# Fitting a nanobody to the protease core of calpain-13

The surface this nanobody covered on calpain-13 combined a largely hydrophobic pocket with a flanking loop, charged helical edges and a patch of beta sheet. Every structure and binding outcome described here was a prediction, with no measured affinity behind it.

Target sequence: TFKDETFPAADSSIGQKLLQEKRLSNVIWKRPQDLPGGPPHFILDDISRFDIQQGGAADCWFLAALGSLTQNPQYRQKILMVQSFSHQYAGIFRFRFWQCGQWVEVVIDDRLPVQGDKCLFVRPRHQNQEFWPCLLEKAYAKLLGSYSDLHYGFLEDALVDLTGGVITNIHLHSSPVDLVKAVKTATKAGSLITCATPSGPTDTAQAMENGLVSLHAYTVTGAEQIQYRRGWEEIISLWNPWGWGEAEWRGRWSDGSQEWEETCDPRKSQLHKKREDGEFWMSCQDFQQKFIAMFICSEI

Starting nanobody: QVQLVESGGGLVQPGGSLRLSCAASGFTSSTYRSYTLGWFRQAPGQGLEAVAAISGSYGRTYYADSVKGRFTISRDNSKNTLYLQMNSLRAEDTAVYYCAAHPGYGSYYTELYDYWGQGTLVTVSS

In silico complex, binder last:
């Protein structure tokens, strides 16, 4: 099987920042076949943002952009080529990123850094069975230099590196924005959409009492007008790349809130899915109060 | 409280060079090395423009297209100091230059930055 000498299964590929700050020891590198669980898959079912679960790197800025990318078939196909752990498998995987005006292929081996029986960074779904997100994160780490270089990158860079597109910044506190129209228009055009929370009480990303994470990037996944009582409300859906429900919004229109019980909108069951997967709805009013920026990356 | 103080501004002829410094202090809750730092500028009658930024991880950098190849951002984490080396200066570079800092991830977007200096004037004239 292939062994990548330019991004080896060694501490140099992790980088000193993460090794020192996380006090990592006994990191080993394993191919997915050597992890517990069933046979590995590159893609187990259809490609979905719910296949992504952030691990030990502070790379929400990249994973939020990736979450949005999964909704665009053209970019998804460009980035994620058909590959498998069975057909013509040699332990080699490849991905494409936009760099300096052109698409660049990044080739990796499939040795992943592990502590115990768990991946140290992005974690595979379904008990170690689906690996495209782990391998894509490794490829981006290789492109940038190390897993440490994923730590606190630039919000705009991930969007450009995945698309080659142009960023529009929307100032959520500066003036009224028709969020439903902006999100629907961008989604129809195949644009990637992410957003960011401001700093919280500490200088690090931290889950807040309301369920949002401070200093954190989210994927914007939809926006709707929804019938509520005797009128309409505007709501926006977001996905947290942490990938689990502990850090989901707990206010109005959150999972299990009375707003979902009280709405008579015929789309209720299509919009409201009670899953602990990092995706949630909130009112657009709350969104504009709690978030500072929305980024739309559009094709030139 | 984090405080940022710029220095090194002044009058320079077109084609000349200038080096700006930004001294930072007051980091009691986290270390300077974890902050993303940026230089922004404001020409008379204009809005703020991002010039360059450097992340707190491994010092990844951003440069506006108008300054690429002429300006270099750098940081010295042992002295809590941010630098902007400005070469091949043009009249269009005349502005008040501000140093800014933000914990965690970076952005070219000004409203994400928590801390700002008072600015230093750079004038490029012939």
């Amino acid at each position: 099987t292939f062994k990548d000498e330019t991004f080896p299964a060694a501490d140099s590929s992790i980088g000193q920042k993460l090794l020192q700050e996380k006090r990592l020891s006994n990191v080993i590198w394993k191919r997915p076949q050597d992890l517990p669980g069933g046979p590995p898959h590159f893609i187990l079912d259809d490609i979905s943002r719910f296949d992504i679960q952030q691990g030990g790197a502070a790379d929400c800025w990249f994973l939020a952009a990736l979450g949005s990318l999964t909704q665009n078939p053209q970019y998804r196909q460009k980035i994620l080529m058909v590959q498998s752990f069975s057909h013509q498998y040699a332990g080699i995987f490849r991905f494409r990123f936009w760099q300096c005006g052109q698409w660049v292929e990044v080739v990796i081996d499939d040795r992943l850094p592990v502590q115990g029986d768990k991946c140290l960074f992005v974690r595979p779904r379904h008990q170690n069975q689906e690996f495209w997100p782990c391998l894509l994160e490794k490829a981006y780490a290789k492109l940038l230099g190390s897993y440490s270089d994923l730590h606190y990158g630039f919000l705009e860079d991930a969007l450009v590196d995945l698309t080659g597109g142009v960023i529009t910044n929307i100032h959520l506190h500066s003036s009224p924005v028709d969020l439903v129209k902006a999100v629907k228009t961008a989604t129809k055009a195949g644009s990637l959409i992410t957003c960011a929370t401001p700093s919280g009480p500490t200088d690090t990303a931290q889950a807040m009492e309301n369920g949002l994470v401070s200093l954190h990037a989210y994927t914007v996944t939809g926006a709707e007008q929804i019938q509520y009582r005797r009128g309409w409300e505007e709501i926006i859906s977001l996905w947290n790349p942490w990938g689990w429900g502990e850090a989901e919004w707990r206010g109005r229109w959150s999972d299990g809130s009375q707003e979902w019980e009280e709405t008579c909108d015929p789309r209720k069951s299509q919009l409201h899915k009670k899953r602990e997967d990092g995706e949630f709805w909130m009112s657009c009013q709350d969104f504009q109060q709690k978030f500072i920026a929305m980024f739309i990356c559009s094709e030139i | 409280q984090v405080q940022l103080v710029e220095s090194g501004g002044g009058l320079v002829q077109p084609g000349g060079s200038l080096r700006l410094s930004c001294a930072a202090s007051g980091f009691t809750s986290s270390t300077y090395r974890s902050y993303t730092l940026g230089w922004f500028r404001q020409a008379p009658g204009q809005g703020l423009e991002a010039v360059a930024a450097i992340s707190g991880s491994y010092g990844r950098t951003y440069y506006a297209d108008s300054v690429k190849g002429r300006f270099t951002i750098s940081r010295d984490n042992s002295k809590n100091t941010l630098y902007l080396q400005m070469n091949s200066l043009r009249a269009e570079d005349t502005a008040v230059y501000y140093c800014a800092a933000h914990p965690g991830y970076g952005s070219y977007y000004t409203e994400l930055y928590d801390y700002w200096g008072q600015g230093t004037l750079v004038t490029v004239s012939s």

Residues are numbered sequentially along each chain, without an antibody scheme. Of the three binding loops, CDR3 initially set Y105 among target Y152, L155, L215 and H216. CDR2 lay near target K17 and F154, while CDR1 reached target D203. Each variant mutated the working design, meaning the best nanobody so far, and was compared with it.

## CDR3 beside the acidic helix

The mutation S to T at position 107 was predicted to impair binding severely. The serine had hydrogen-bonded to target E156, but the variant could not be placed reliably on the target. Threonine keeps a hydroxyl, and the contacts left the result unexplained. The starting nanobody remained the working design.

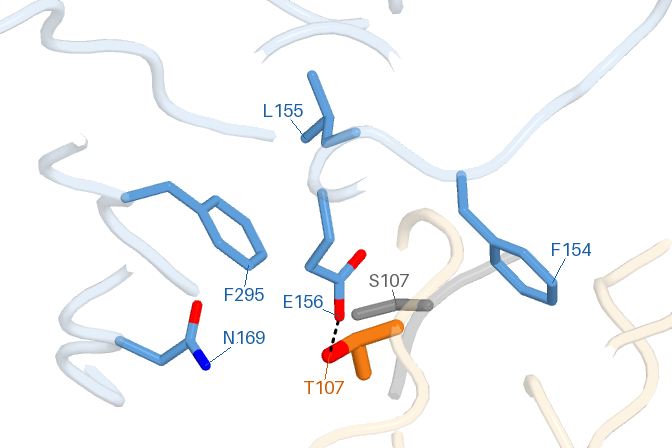
S to T at position 107 near target E156 and N169, with the old side chain gray, the new one orange and target residues blue. Dashes in these pictures mark polar contacts in a single prediction; only those that persist from model to model count as bonds in the text.

## CDR2 and the target's aromatic loop

A variant combining Y to F at position 32, S to T at position 55, G to N at position 56 and Y to G at position 58 was predicted to bind better. Binder T55 settled against target Y152, G153 and F154, and N56 against Y152, where their predecessors had made only glancing contacts. Position 58 gave up its packing and hydrogen bonds around target K17, while position 32 had no lasting contact either way. Closer packing on the aromatic loop may have outweighed that loss. All four mutations were kept.

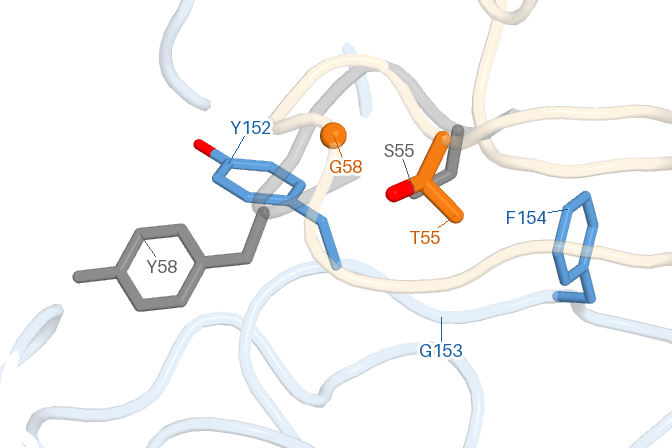
Y to G at position 58 and S to T at position 55, with target Y152, G153 and F154 and the old binder overlaid on the new pose.

With S to T at position 29, N to S at position 56 and G to D at position 59, the modelled interface deteriorated. Binder D59 gained a salt bridge to target K17, but positions 55 to 57 stopped packing against target Y152, and T29 made no steady contact. The charge pair perhaps failed to repay the lost packing, and the set was dropped.

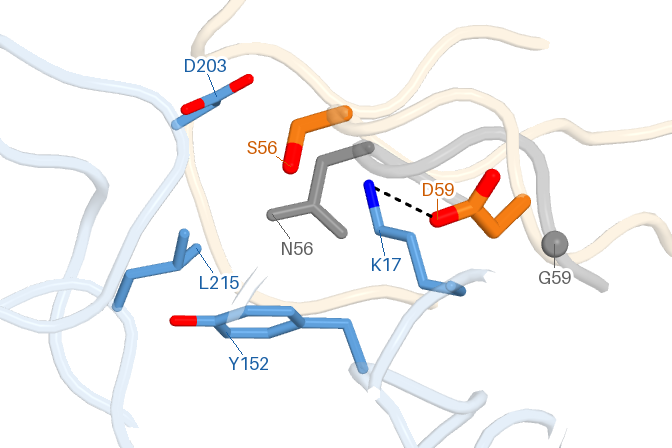
N to S at position 56 and G to D at position 59, with target K17, Y152, D203 and L215.

## The pocket around binder position 105

Four mutations came together: R to G at position 33, I to F at position 54, Y to L at position 105 and D to N at position 114. This variant was predicted to bind far worse and was discarded. Leucine still occupied the pocket but lacked tyrosine's hydrogen bond to the target A58 backbone. Position 33 lost its salt bridge to target D203, position 114 traded target H171 for S199, and position 54 remained peripheral. The whole pose also shifted, and no single mutation could be blamed.

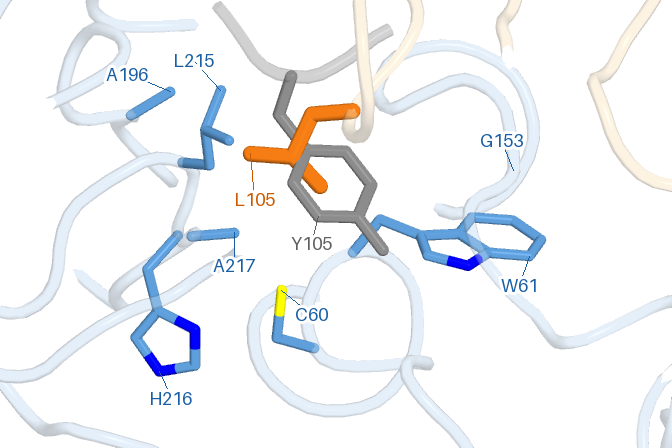
Y to L at position 105 among target C60, W61, L215 and H216.

Combining S to T at position 29, N to S at position 56 and Y to F at position 105 left predicted binding essentially unchanged. Phenylalanine kept most pocket contacts without bonding to target A58, suggesting that the hydroxyl was dispensable here. Position 56 loosened from target Y152 while binder T55 gained a hydrogen bond to that residue's backbone, and position 29 stayed marginal. The working design stood.

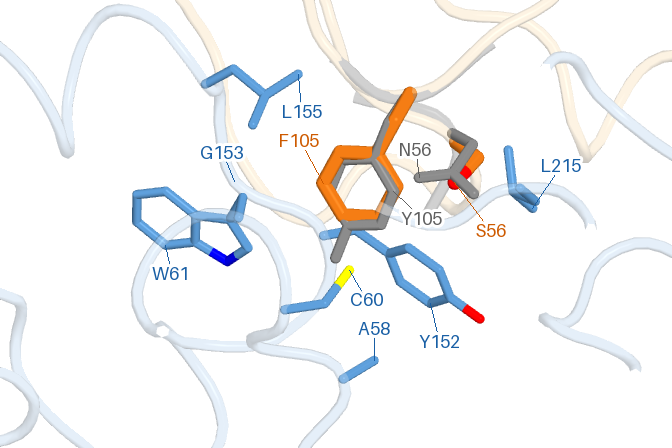
Y to F at position 105 and N to S at position 56, with target A58, W61, Y152 and L215.

## The sheet and the surrounding loops

After S to T at position 29, S to Y at position 30, S to T at position 107 and L to M at position 112, the modelled interface improved. Binder Y30 lay against target S199 and G200 and hydrogen-bonded to the S199 backbone, where serine had only grazed the loop. Flexible M112 kept leucine's contacts with target N169, H171, A293 and F295 and added I170. Either gain could have helped, whereas T29 hardly reached the target. Binder T107 held the bond to target E156, so threonine was tolerated in this setting. All four were carried forward.

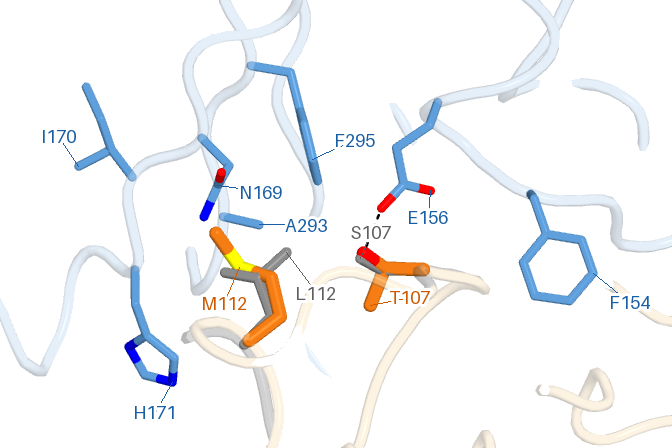
L to M at position 112 and S to T at position 107, with target E156, N169, I170, H171 and F295.

Together, L to M at position 37, N to R at position 56 and E to D at position 111 were predicted to impair binding. Arginine turned faint contacts into a salt bridge with target D203 and packing against L215, but binder G104 lost its backbone hydrogen bond to target S199. Positions 37 and 111 had little or no contact before or after. The cause remained unclear, and none was kept.

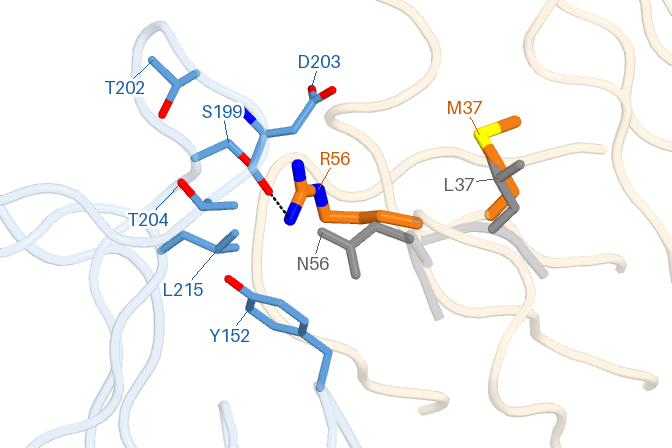
N to R at position 56 and L to M at position 37, with target S199, D203 and L215.

A variant with only M to T at position 112 was predicted to bind much worse. Methionine had spread across the sheet, whereas threonine reached only target N169, and binder R33 also lost its salt bridge to target D203. The short, polar side chain probably could not cover this patch, so methionine stayed.

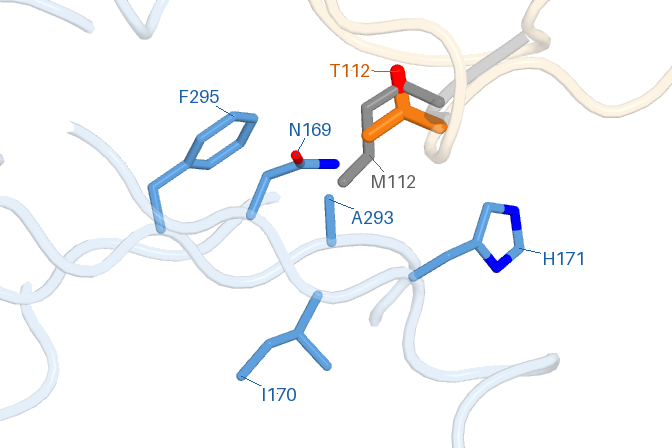
M to T at position 112 against target N169, I170, H171, A293 and F295.

With G to A at position 106 and E to D at position 111, the modelled interface deteriorated slightly. Alanine preserved the backbone bond to target L155 and added contact with F154, while position 111 remained peripheral. However, binder R60, R33 and G104 lost interactions with target F154, D203 and S199, respectively. The added methyl may have nudged the loops, and the pair was dropped.

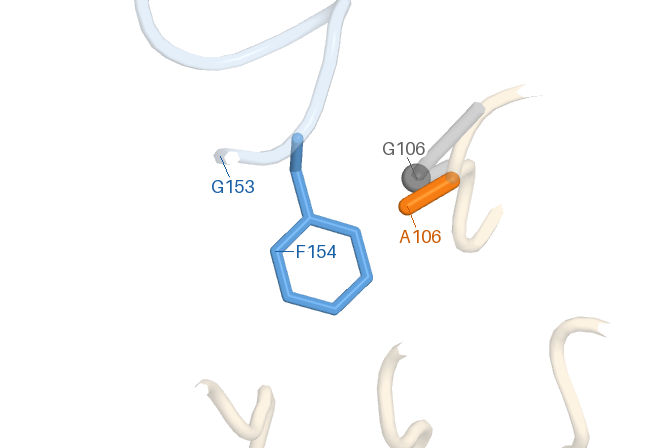
G to A at position 106 beside target G153 and F154.

## CDR1 and CDR2 along the rim

The combination of T to P at position 31, S to Y at position 57 and E to D at position 111 was predicted to improve binding slightly. Proline made a new contact with target P201. Serine had hydrogen-bonded to target K17, whereas the larger tyrosine spanned K17, H151, Y152, D203 and T204 and bonded to E21. Binder D111 still only brushed the sheet. All three entered the working design.

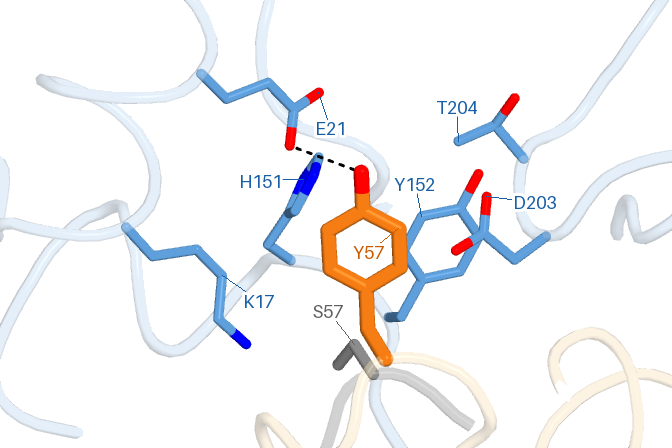
S to Y at position 57 among target K17, E21, H151, Y152 and D203.

A variant with P to T at position 31 and Y to S at position 57 was predicted to bind slightly worse. Packing against target P201 disappeared, as did tyrosine's broad footprint and its bond to target E21. Because D111 remained, this reversal pointed to P31, Y57 or both as the source of the earlier gain. Both were retained.

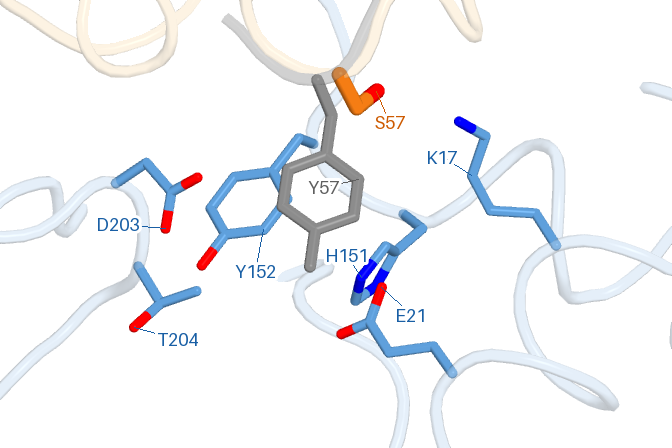
Y to S at position 57, with target K17, E21, H151 and Y152.

On its own, S to T at position 34 was predicted to impair binding. Threonine added a side-chain hydrogen bond to target S199 alongside the existing backbone one. Yet binder Y57 exchanged contacts with target K17, E21 and H151 for new ones with D203, T204 and L215. That rearrangement may have cost more than the bond supplied, and serine stayed.

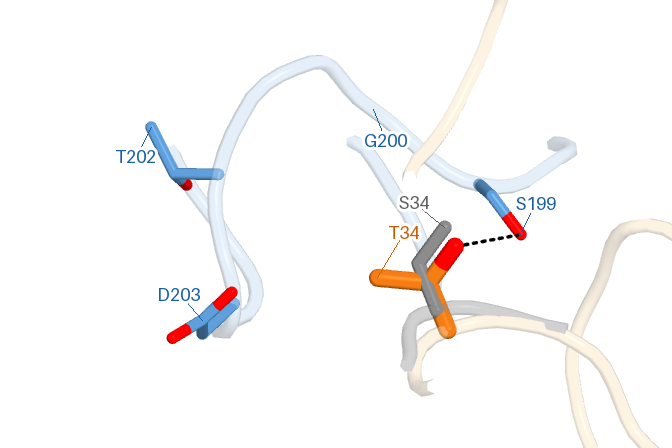
S to T at position 34 beside target S199, G200, T202 and D203.

Pairing S to T at position 34 with Y to Q at position 57 made no appreciable difference to predicted binding. Threonine again bonded to target S199 and now also pressed against T202 and D203. Glutamine covered less surface than tyrosine but hydrogen-bonded to target K17 and the D203 backbone. Gains and losses apparently balanced, and the working design was unchanged.

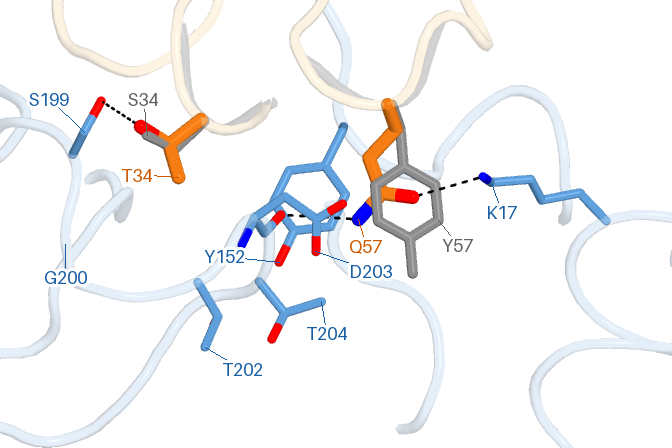
Y to Q at position 57 and S to T at position 34, with target K17, Y152, S199 and D203.

With S to T at position 34, N to H at position 56 and T to P at position 110, the modelled interface improved slightly. Binder T34 again added its bond to target S199 and its packing against T202 and D203. Histidine kept asparagine's bond to the target D203 backbone and its contact with L215, while adding packing against Y152 and D203. Position 110 made no steady contact with either side chain. The value of T34 seemed to depend on its neighbours, and all three mutations were adopted.

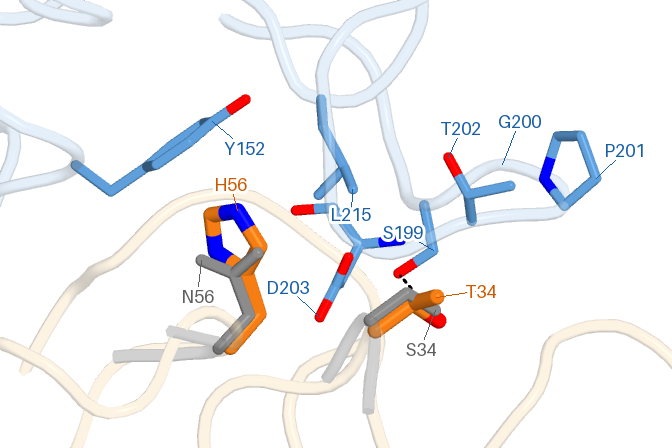
S to T at position 34 and N to H at position 56, with target Y152, S199, D203 and L215.

A variant with T to S at position 29 was predicted to bind about equally well. Neither side chain engaged the target consistently, which probably explained the result, and threonine remained.

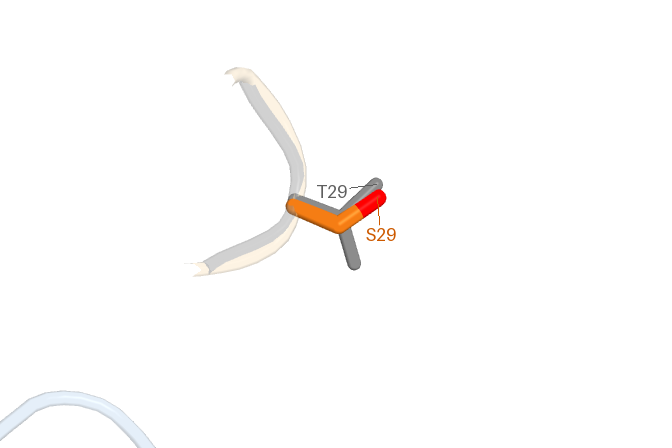
T to S at position 29, with no target residue near enough to draw.

## The whole interface

The best design overall was the one that introduced T34, H56 and P110. It also carried T29, Y30, P31, F32, T55, Y57, G58, T107, D111 and M112. Its interface was confidently modelled, and it was predicted to bind far better than the starting nanobody.

Final nanobody: QVQLVESGGGLVQPGGSLRLSCAASGFTTYPFRTYTLGWFRQAPGQGLEAVAAITHYGGRTYYADSVKGRFTISRDNSKNTLYLQMNSLRAEDTAVYYCAAHPGYGTYYPDMYDYWGQGTLVTVSS

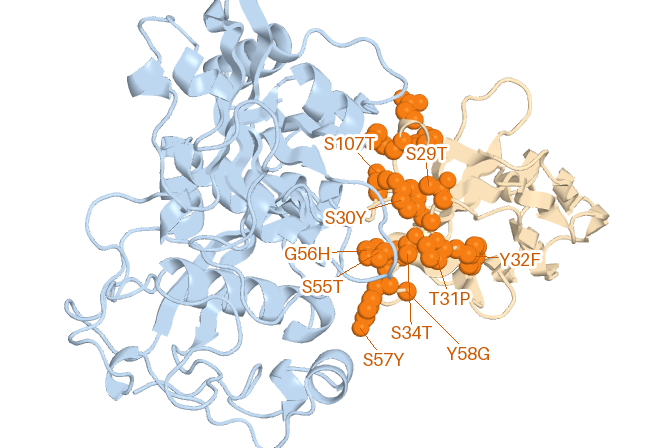
The final complex, with the target pale blue, the binder pale orange and side chains that differ from the start as orange spheres.

The predictions favored a CDR3 with an aromatic ring at position 105 in the pocket and a long hydrophobic side chain at 112 across the sheet. Between them, binder G106, a hydroxyl at 107 and the unmutated Y108 and Y109 supplied hydrogen bonds to target L155, E156 and D157, with binder R60 providing a salt bridge to D157. Around the rim, the favored combinations placed Y30, P31 and T34 along the target's S199 loop, and T55, H56 and Y57 around its aromatic loop, although these gains all came in groups.

The clearest thing to avoid was a short, polar residue at 112. The predictions also disfavored T34 without accompanying changes and, mildly, the variant with alanine at 106. Variants that added salt bridges at 56 or 59 were predicted to bind worse, so the models favored broad packing that preserved neighbouring contacts over extra charge pairs.